A helical minibinder against the archaeal UPF0147 protein LFW35_00483

The starting design was a 94-residue minibinder that laid its first and third helices against a mostly helical surface of its target, the UPF0147 protein LFW35_00483 from Archaea. All structures and effects described here were predicted by computation, and none was checked by experiment.

Target sequence: MDKKMQDIIEMLEIVTGDTSVPKNIRKALTEARDKLKSNDDLPVKVSSAVYSLDSVSEDINMPMHARTQIWTILSALEGIKTE

Starting binder sequence: PSREMRKFFRDLRKLYGIAYEVIKGRASPEDVKEKLKEIARKHPQLRDEFRRRLKNYVEGLEKFAELSGKETPEERERRLKVKKILEDFIEELR

Modelled complex:
Amino acid sequence: MDKKMQDIIEMLEIVTGDTSVPKNIRKALTEARDKLKSNDDLPVKVSSAVYSLDSVSEDINMPMHARTQIWTILSALEGIKTE
Amino acid sequence: PSREMRKFFRDLRKLYGIAYEVIKGRASPEDVKEKLKEIARKHPQLRDEFRRRLKNYVEGLEKFAELSGKETPEERERRLKVKKILEDFIEELR
């Protein structure tokens, strides 16, 4: 697993562990993490993870620190898609 | 949201990605400065909104570093440099 993917998974794990983040958002983060850890082809994993994160990316109840981190993760995943 | 606001949010997301790459040692702090200037030029009517979003982002970076518990000394140095760049630019937007 390349370093950039490892960084993304680590970011997801940190935010998923933050109990100040609402449960529905933490569920979406967990889904994205699990998709990136799967044995699927790289484009499939990335697209699936982006789909899960996009579903919560505009949630009004998200704490600001989680929102900035989710946007950072989405940006990083976009970089992988173009490789 | 308006067409301009959607473009602005895409630019912010790119900025946050660049800043993260600088913190990880994969990009230059000058890339953050260049992106900040670009966003201000493209969205002059969103100056106050941009300033507010940058303040929130600085707070978010600090909170995430605290939550991670794994920041290396090199990453901390680069994060503080990014923070300084952001804070200086926030003042320029005043």

On binder helix 1, Phe9, Leu12, Arg13 and Tyr16 gathered around target Trp71, while Tyr20 lay against target Met11 and Thr72. On helix 3, Phe64 sat among target Met11, Ile14, Val15 and Gln69, and Asn56 and Tyr57 met target Met64 and Thr68, respectively. Two binder loop residues added salt bridges, Arg26 to target Asp7 and Lys70 to target Glu10. Each trial made substitutions in the best binder so far, called the reference, and was judged against it.

Trial 1 changed Arg13 to Phe and Lys14 to Leu, and was predicted to be very harmful. Arg13 had rested against target Trp71 and Leu74, whereas Lys14 only grazed Ser75. With two positive charges on helix 1 traded for hydrophobic groups, the binder could not be placed reliably. Arg13 seemed the likelier cause given its closer contact, but the effects were not separated.

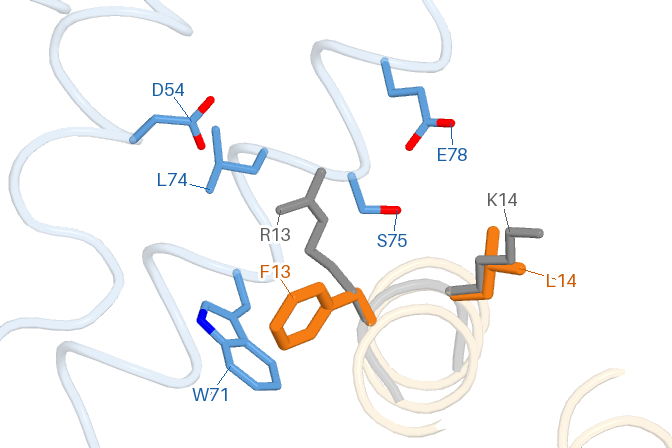
Arg13 to Phe and Lys14 to Leu, laid onto the earlier pose near target Trp71, Leu74 and Ser75, with old side chains gray, new ones orange and target residues blue. Each close-up shows one of several predicted models, with close polar atoms joined by dashes; a bond that most other predictions lack is treated as absent in the text.

In trial 2, Glu87 to Leu was predicted to be harmless. Neither side chain made lasting contact with the target from this spot on helix 4, which probably explained why removing the charge mattered so little. The substitution was not kept.

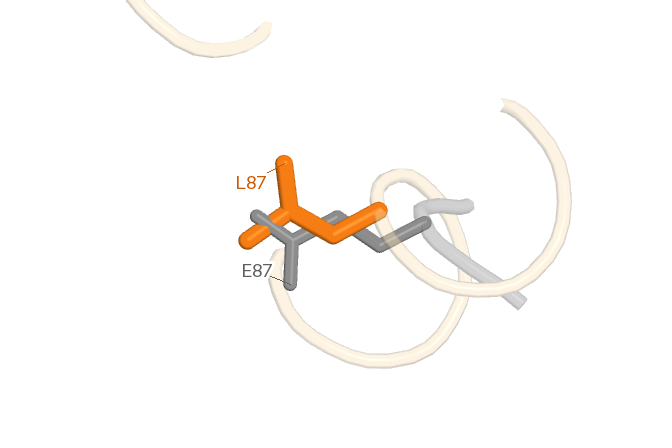
Glu87 to Leu, with no target residue near enough to draw.

Arg13 to Gln, in trial 3, was expected to hurt. The arginine's contacts with target Trp71 and Leu74 gave way to an uncertain binding arrangement. Glutamine is polar but shorter and uncharged, which suggested that polarity alone could not replace arginine here.

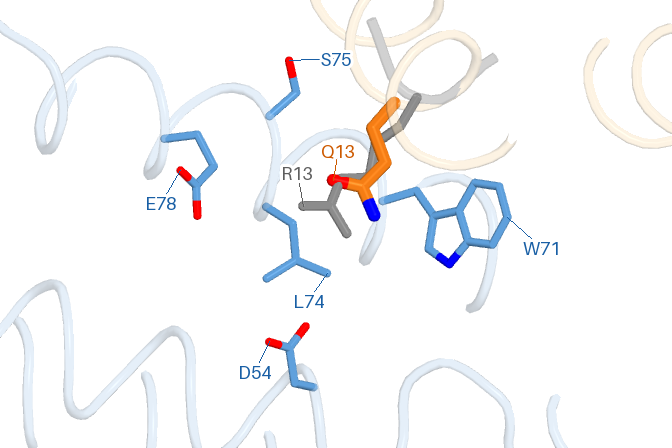
Arg13 to Gln beside target Trp71, Leu74 and Ser75.

Trial 4 changed Phe64 to Glu and was expected to hurt badly. The ring had occupied the largely hydrophobic patch of target Met11, Ile14, Val15 and Gln69, and the variant had no dependable pose. Burying a carboxylate there would probably cost its hydration without offering a compensating charge.

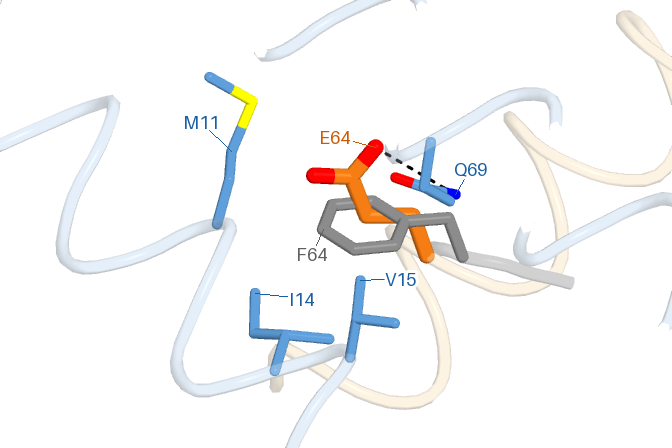
Phe64 to Glu among target Met11, Ile14, Val15 and Gln69.

Trial 5 paired Phe9 to Met with Tyr20 to Asn, a combination predicted to be harmless. Methionine preserved the contact with target Trp71, while asparagine kept target Thr72 but no longer reached Met11. Both substitutions may have been tolerated, or their effects may have cancelled. The reference stayed unchanged.

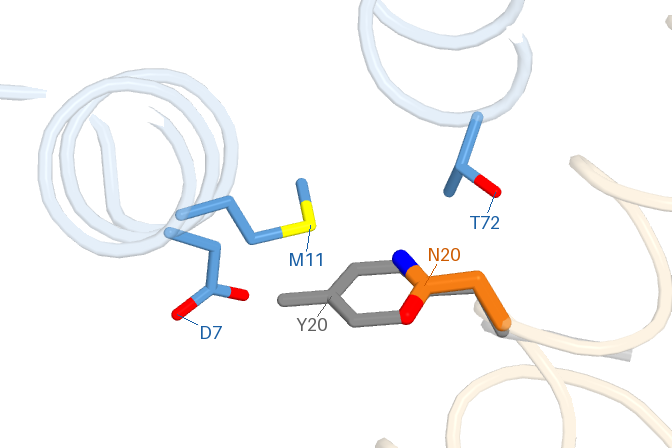
Tyr20 to Asn near target Asp7, Met11 and Thr72.

Lys83 to Arg, in trial 6, was expected to make little difference. It preserved the positive charge at a helix 4 position where neither residue steadily engaged the target, and it was not carried forward.

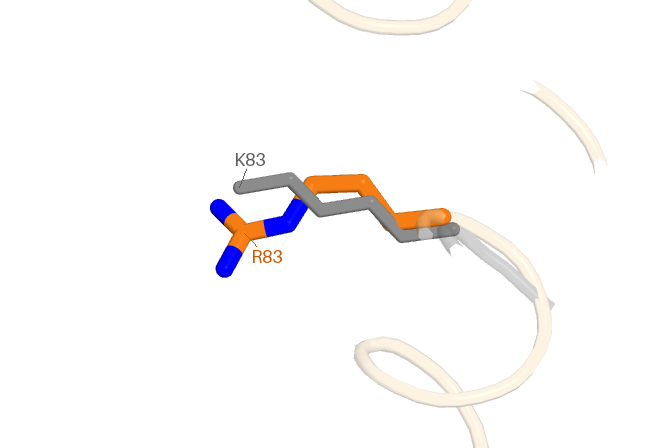
Lys83 to Arg, with no target residue within drawing range.

Trial 7 combined Arg13 to Tyr with Gly60 to Tyr and was predicted to be very harmful. No reliable pose emerged. Besides removing the arginine from target Trp71 and Leu74, it put a large ring on helix 3 where glycine had just brushed target His65 and Thr68. Crowding there was plausible, though its share of the damage was unknown.

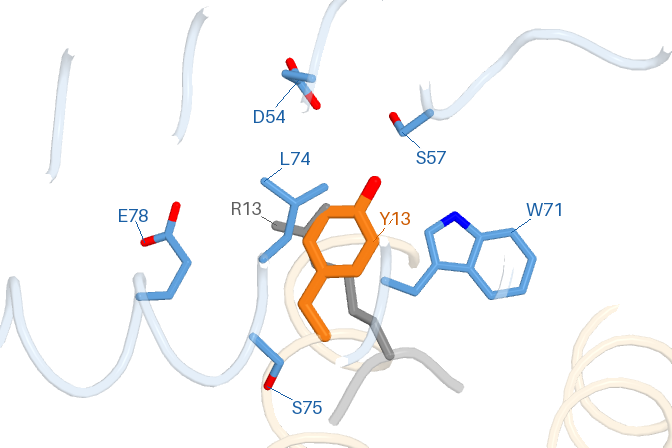
Arg13 to Tyr near target Ser57, Trp71, Leu74 and Ser75.

In trial 8, Arg13 to Ile was expected to hurt greatly, and the binder again lacked a well-defined position. Isoleucine is hydrophobic, like target Trp71 and Leu74, but it is short and branched near the backbone. The site apparently preferred arginine's reach, its charge or its flat guanidinium group, which can lie against an aromatic ring.

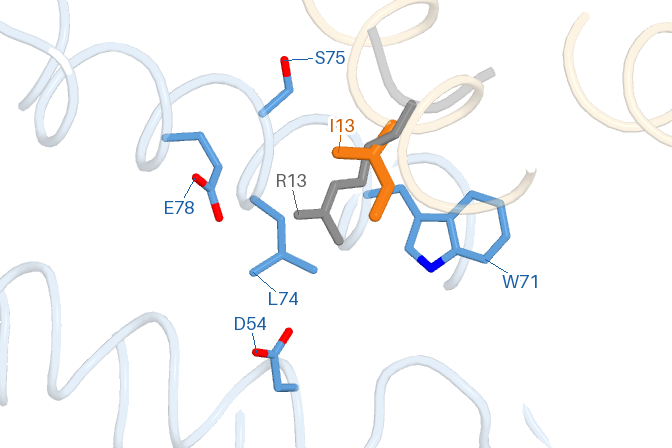
Arg13 to Ile beside target Trp71, Leu74 and Ser75.

Trial 9 changed Asn56 to Glu and was predicted to be helpful. The glutamate on helix 3 retained the contact with target Met64 and added a salt bridge to target Arg67. Its extra length and negative charge probably let it gain a partner without giving up the old one. This design became the reference.

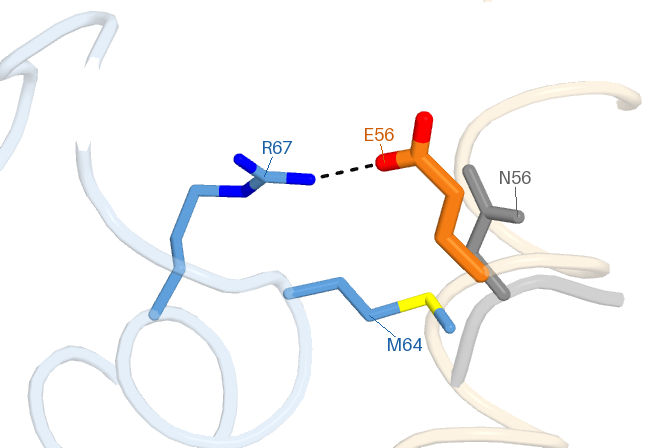
Asn56 to Glu beside target Met64 and Arg67.

Phe64 to Asp, in trial 10, was predicted to be very harmful. Aspartate touched and hydrogen-bonded to target Gln69 but lost the ring's contacts with Met11, Ile14 and Val15. The polar bond seemed a poor exchange for covering that hydrophobic patch, in line with the glutamate result.

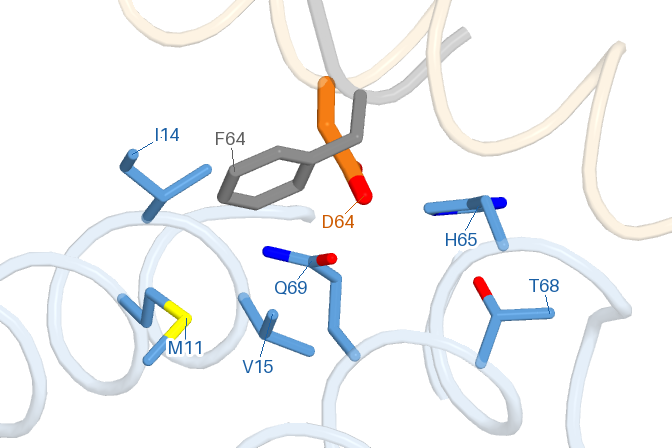
Phe64 to Asp among target Met11, Ile14, Val15 and Gln69.

In trial 11, Phe9 to Leu was expected to hurt. Both side chains lay against target Trp71, so the contacts did not explain the loss. Branched leucine may have fitted the indole less well than a flat ring or the flexible methionine of trial 5.

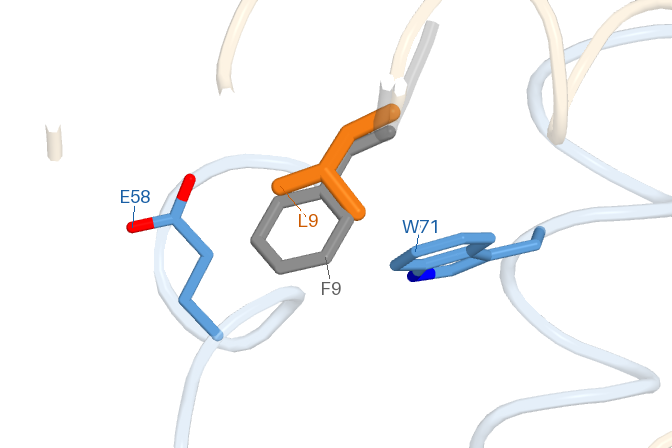
Phe9 to Leu near target Glu58 and Trp71.

Trial 12 changed Tyr20 to His and was expected to help. In the reference, the tyrosine touched target Asp7, Met11 and Thr72. Histidine kept these neighbours and added a hydrogen bond to Asp7, a plausible source of the gain. Binder Tyr16 also gained contact with target Thr72, although binder Glu21 came close to the similarly charged Asp7. The new reference carried His20 and Glu56.

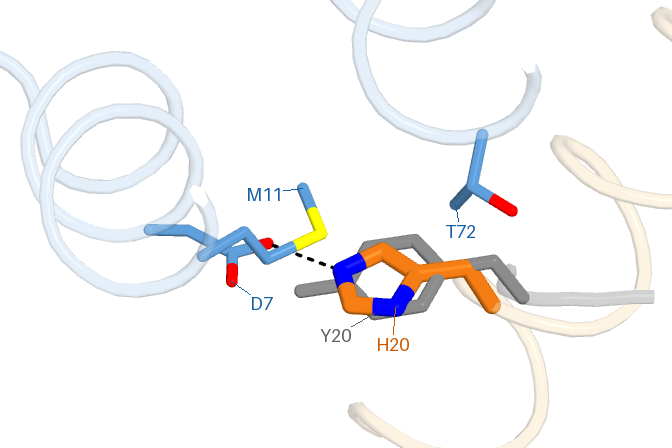
Tyr20 to His near target Asp7, Met11 and Thr72.

Arg26 to Lys and Lys70 to Ala, made together in trial 13, were predicted to be harmful. The loops lost their salt bridges to target Asp7 and Glu10, even though position 26 stayed positive, and a backbone hydrogen bond between binder Arg13 and target Ser75 also went. Binder Lys24 took up a bridge to Asp7, and Glu21 no longer sat near that acid, but this apparently did not compensate. Neither substitution could be blamed alone.

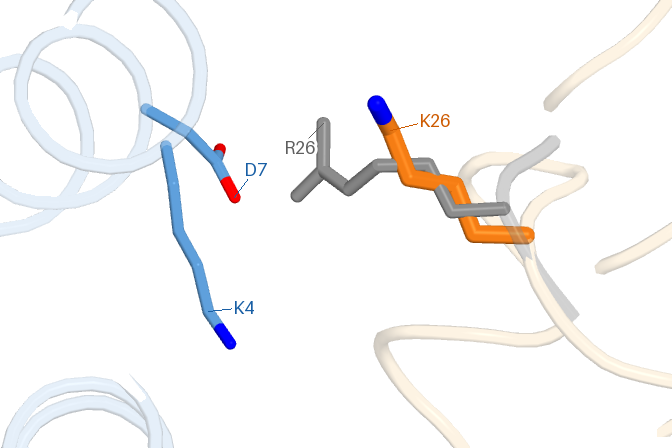
Arg26 to Lys near target Lys4 and Asp7.

In trial 14, His20 to Thr was expected to hurt severely. Threonine reached only target Thr72, giving up Met11 and the hydrogen bond to Asp7, and binder Arg13 no longer rested against target Ser75. Short reach may have contributed, but it was an incomplete explanation, since asparagine had been equally limited in trial 5 without overall harm, albeit with a second substitution and a different reference.

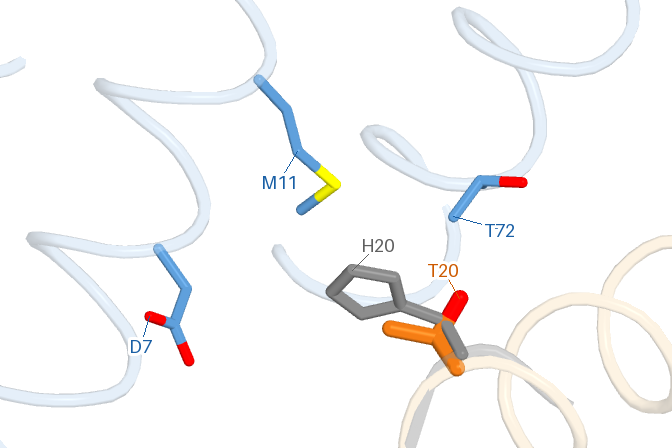
His20 to Thr near target Asp7, Met11 and Thr72.

Trial 15 changed Arg13 to Trp and Phe64 to Met, and was predicted to be harmful. Tryptophan stayed against target Trp71 and Leu74 but lost the contact and backbone hydrogen bond with Ser75. Methionine kept target Ile14, Val15 and Gln69, exchanging Met11 for His65. A new salt bridge from binder Arg10 to target Glu78 did not rescue the pair, and either substitution could have caused the decline.

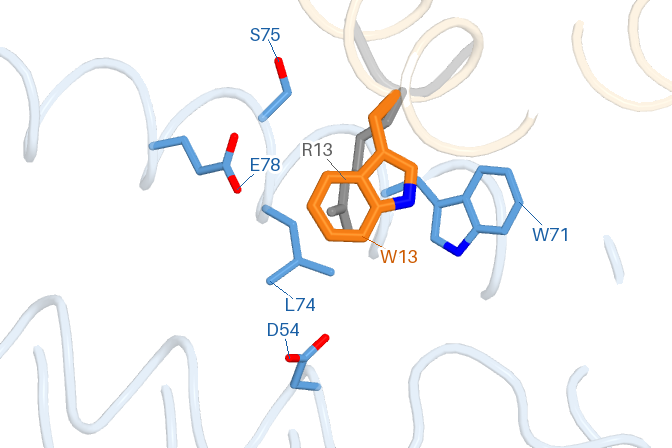
Arg13 to Trp near target Trp71, Leu74, Ser75 and Glu78.

His20 to Leu and Tyr57 to His, combined in trial 16, were predicted to be helpful. Leucine gave up target Asp7 but held Met11 and Thr72, whose nonpolar portions suit an aliphatic side chain. His57 only skimmed target Thr68, where tyrosine had made firmer contact. Elsewhere, binder Gly60 gained a backbone hydrogen bond to target Gln69, and binder Glu21 was no longer close to Asp7. Better seating of helix 3 or less repulsion might have explained the gain, which could not be assigned to either substitution. Both entered the reference.

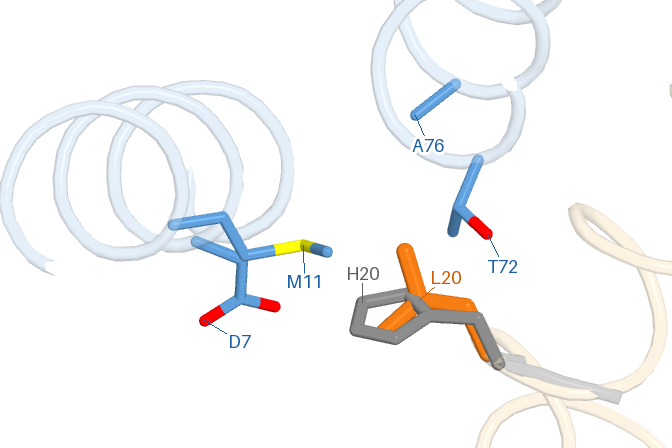
His20 to Leu near target Asp7, Met11, Thr72 and Ala76.

Trial 17 changed His57 to Ile and was expected to hurt badly. Isoleucine engaged target Met64 in place of the light contact with Thr68, and the binder shifted. Binder Phe9 picked up target Ile60 and Arg67, and Tyr16 hydrogen-bonded to target Thr72. However, Arg13 lost its backbone hydrogen bond with target Ser75, Leu20 left target Met11, and Lys24 no longer lay against target Asp7. The branched side chain seemed to have displaced the binder enough to disturb helix 1.

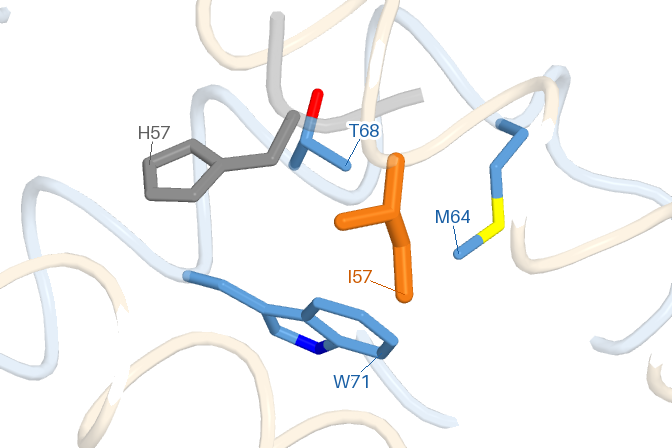
His57 to Ile near target Met64, Thr68 and Trp71.

The best design was that of trial 16, predicted to be far better than the start, with a confidently modelled interface. Its net substitutions were Tyr20 to Leu, Asn56 to Glu and Tyr57 to His.

Final binder sequence: PSREMRKFFRDLRKLYGIALEVIKGRASPEDVKEKLKEIARKHPQLRDEFRRRLKEHVEGLEKFAELSGKETPEERERRLKVKKILEDFIEELR

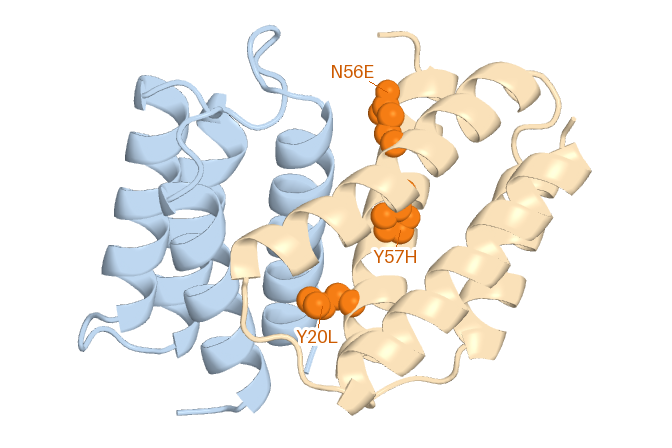
The final complex, with the target pale blue, the binder pale orange and side chains that differ from the start as orange spheres.

Overall, the predictions favored a binder that covered two hydrophobic areas of the target. Around target Trp71, that meant binder Phe9, Leu12, Arg13 and Tyr16. Every variant lacking Arg13 fared worse, as did leucine at position 9. At target Met11, Ile14 and Val15, it meant the ring of binder Phe64. Position 20 did best with side chains reaching both target Met11 and Thr72, either histidine or, alongside His57, leucine.

Around that core, the predictions favored complementary charges: binder Glu56 facing target Arg67, binder Lys24 and Arg26 facing target Asp7, and binder Lys70 facing target Glu10. They argued against acids at binder position 64, threonine at 20, isoleucine at 57 and losing both loop salt bridges. Glycine remained the safer choice at 60, although bulk there was never tried alone, and the substitutions on helix 4 offered no predicted benefit.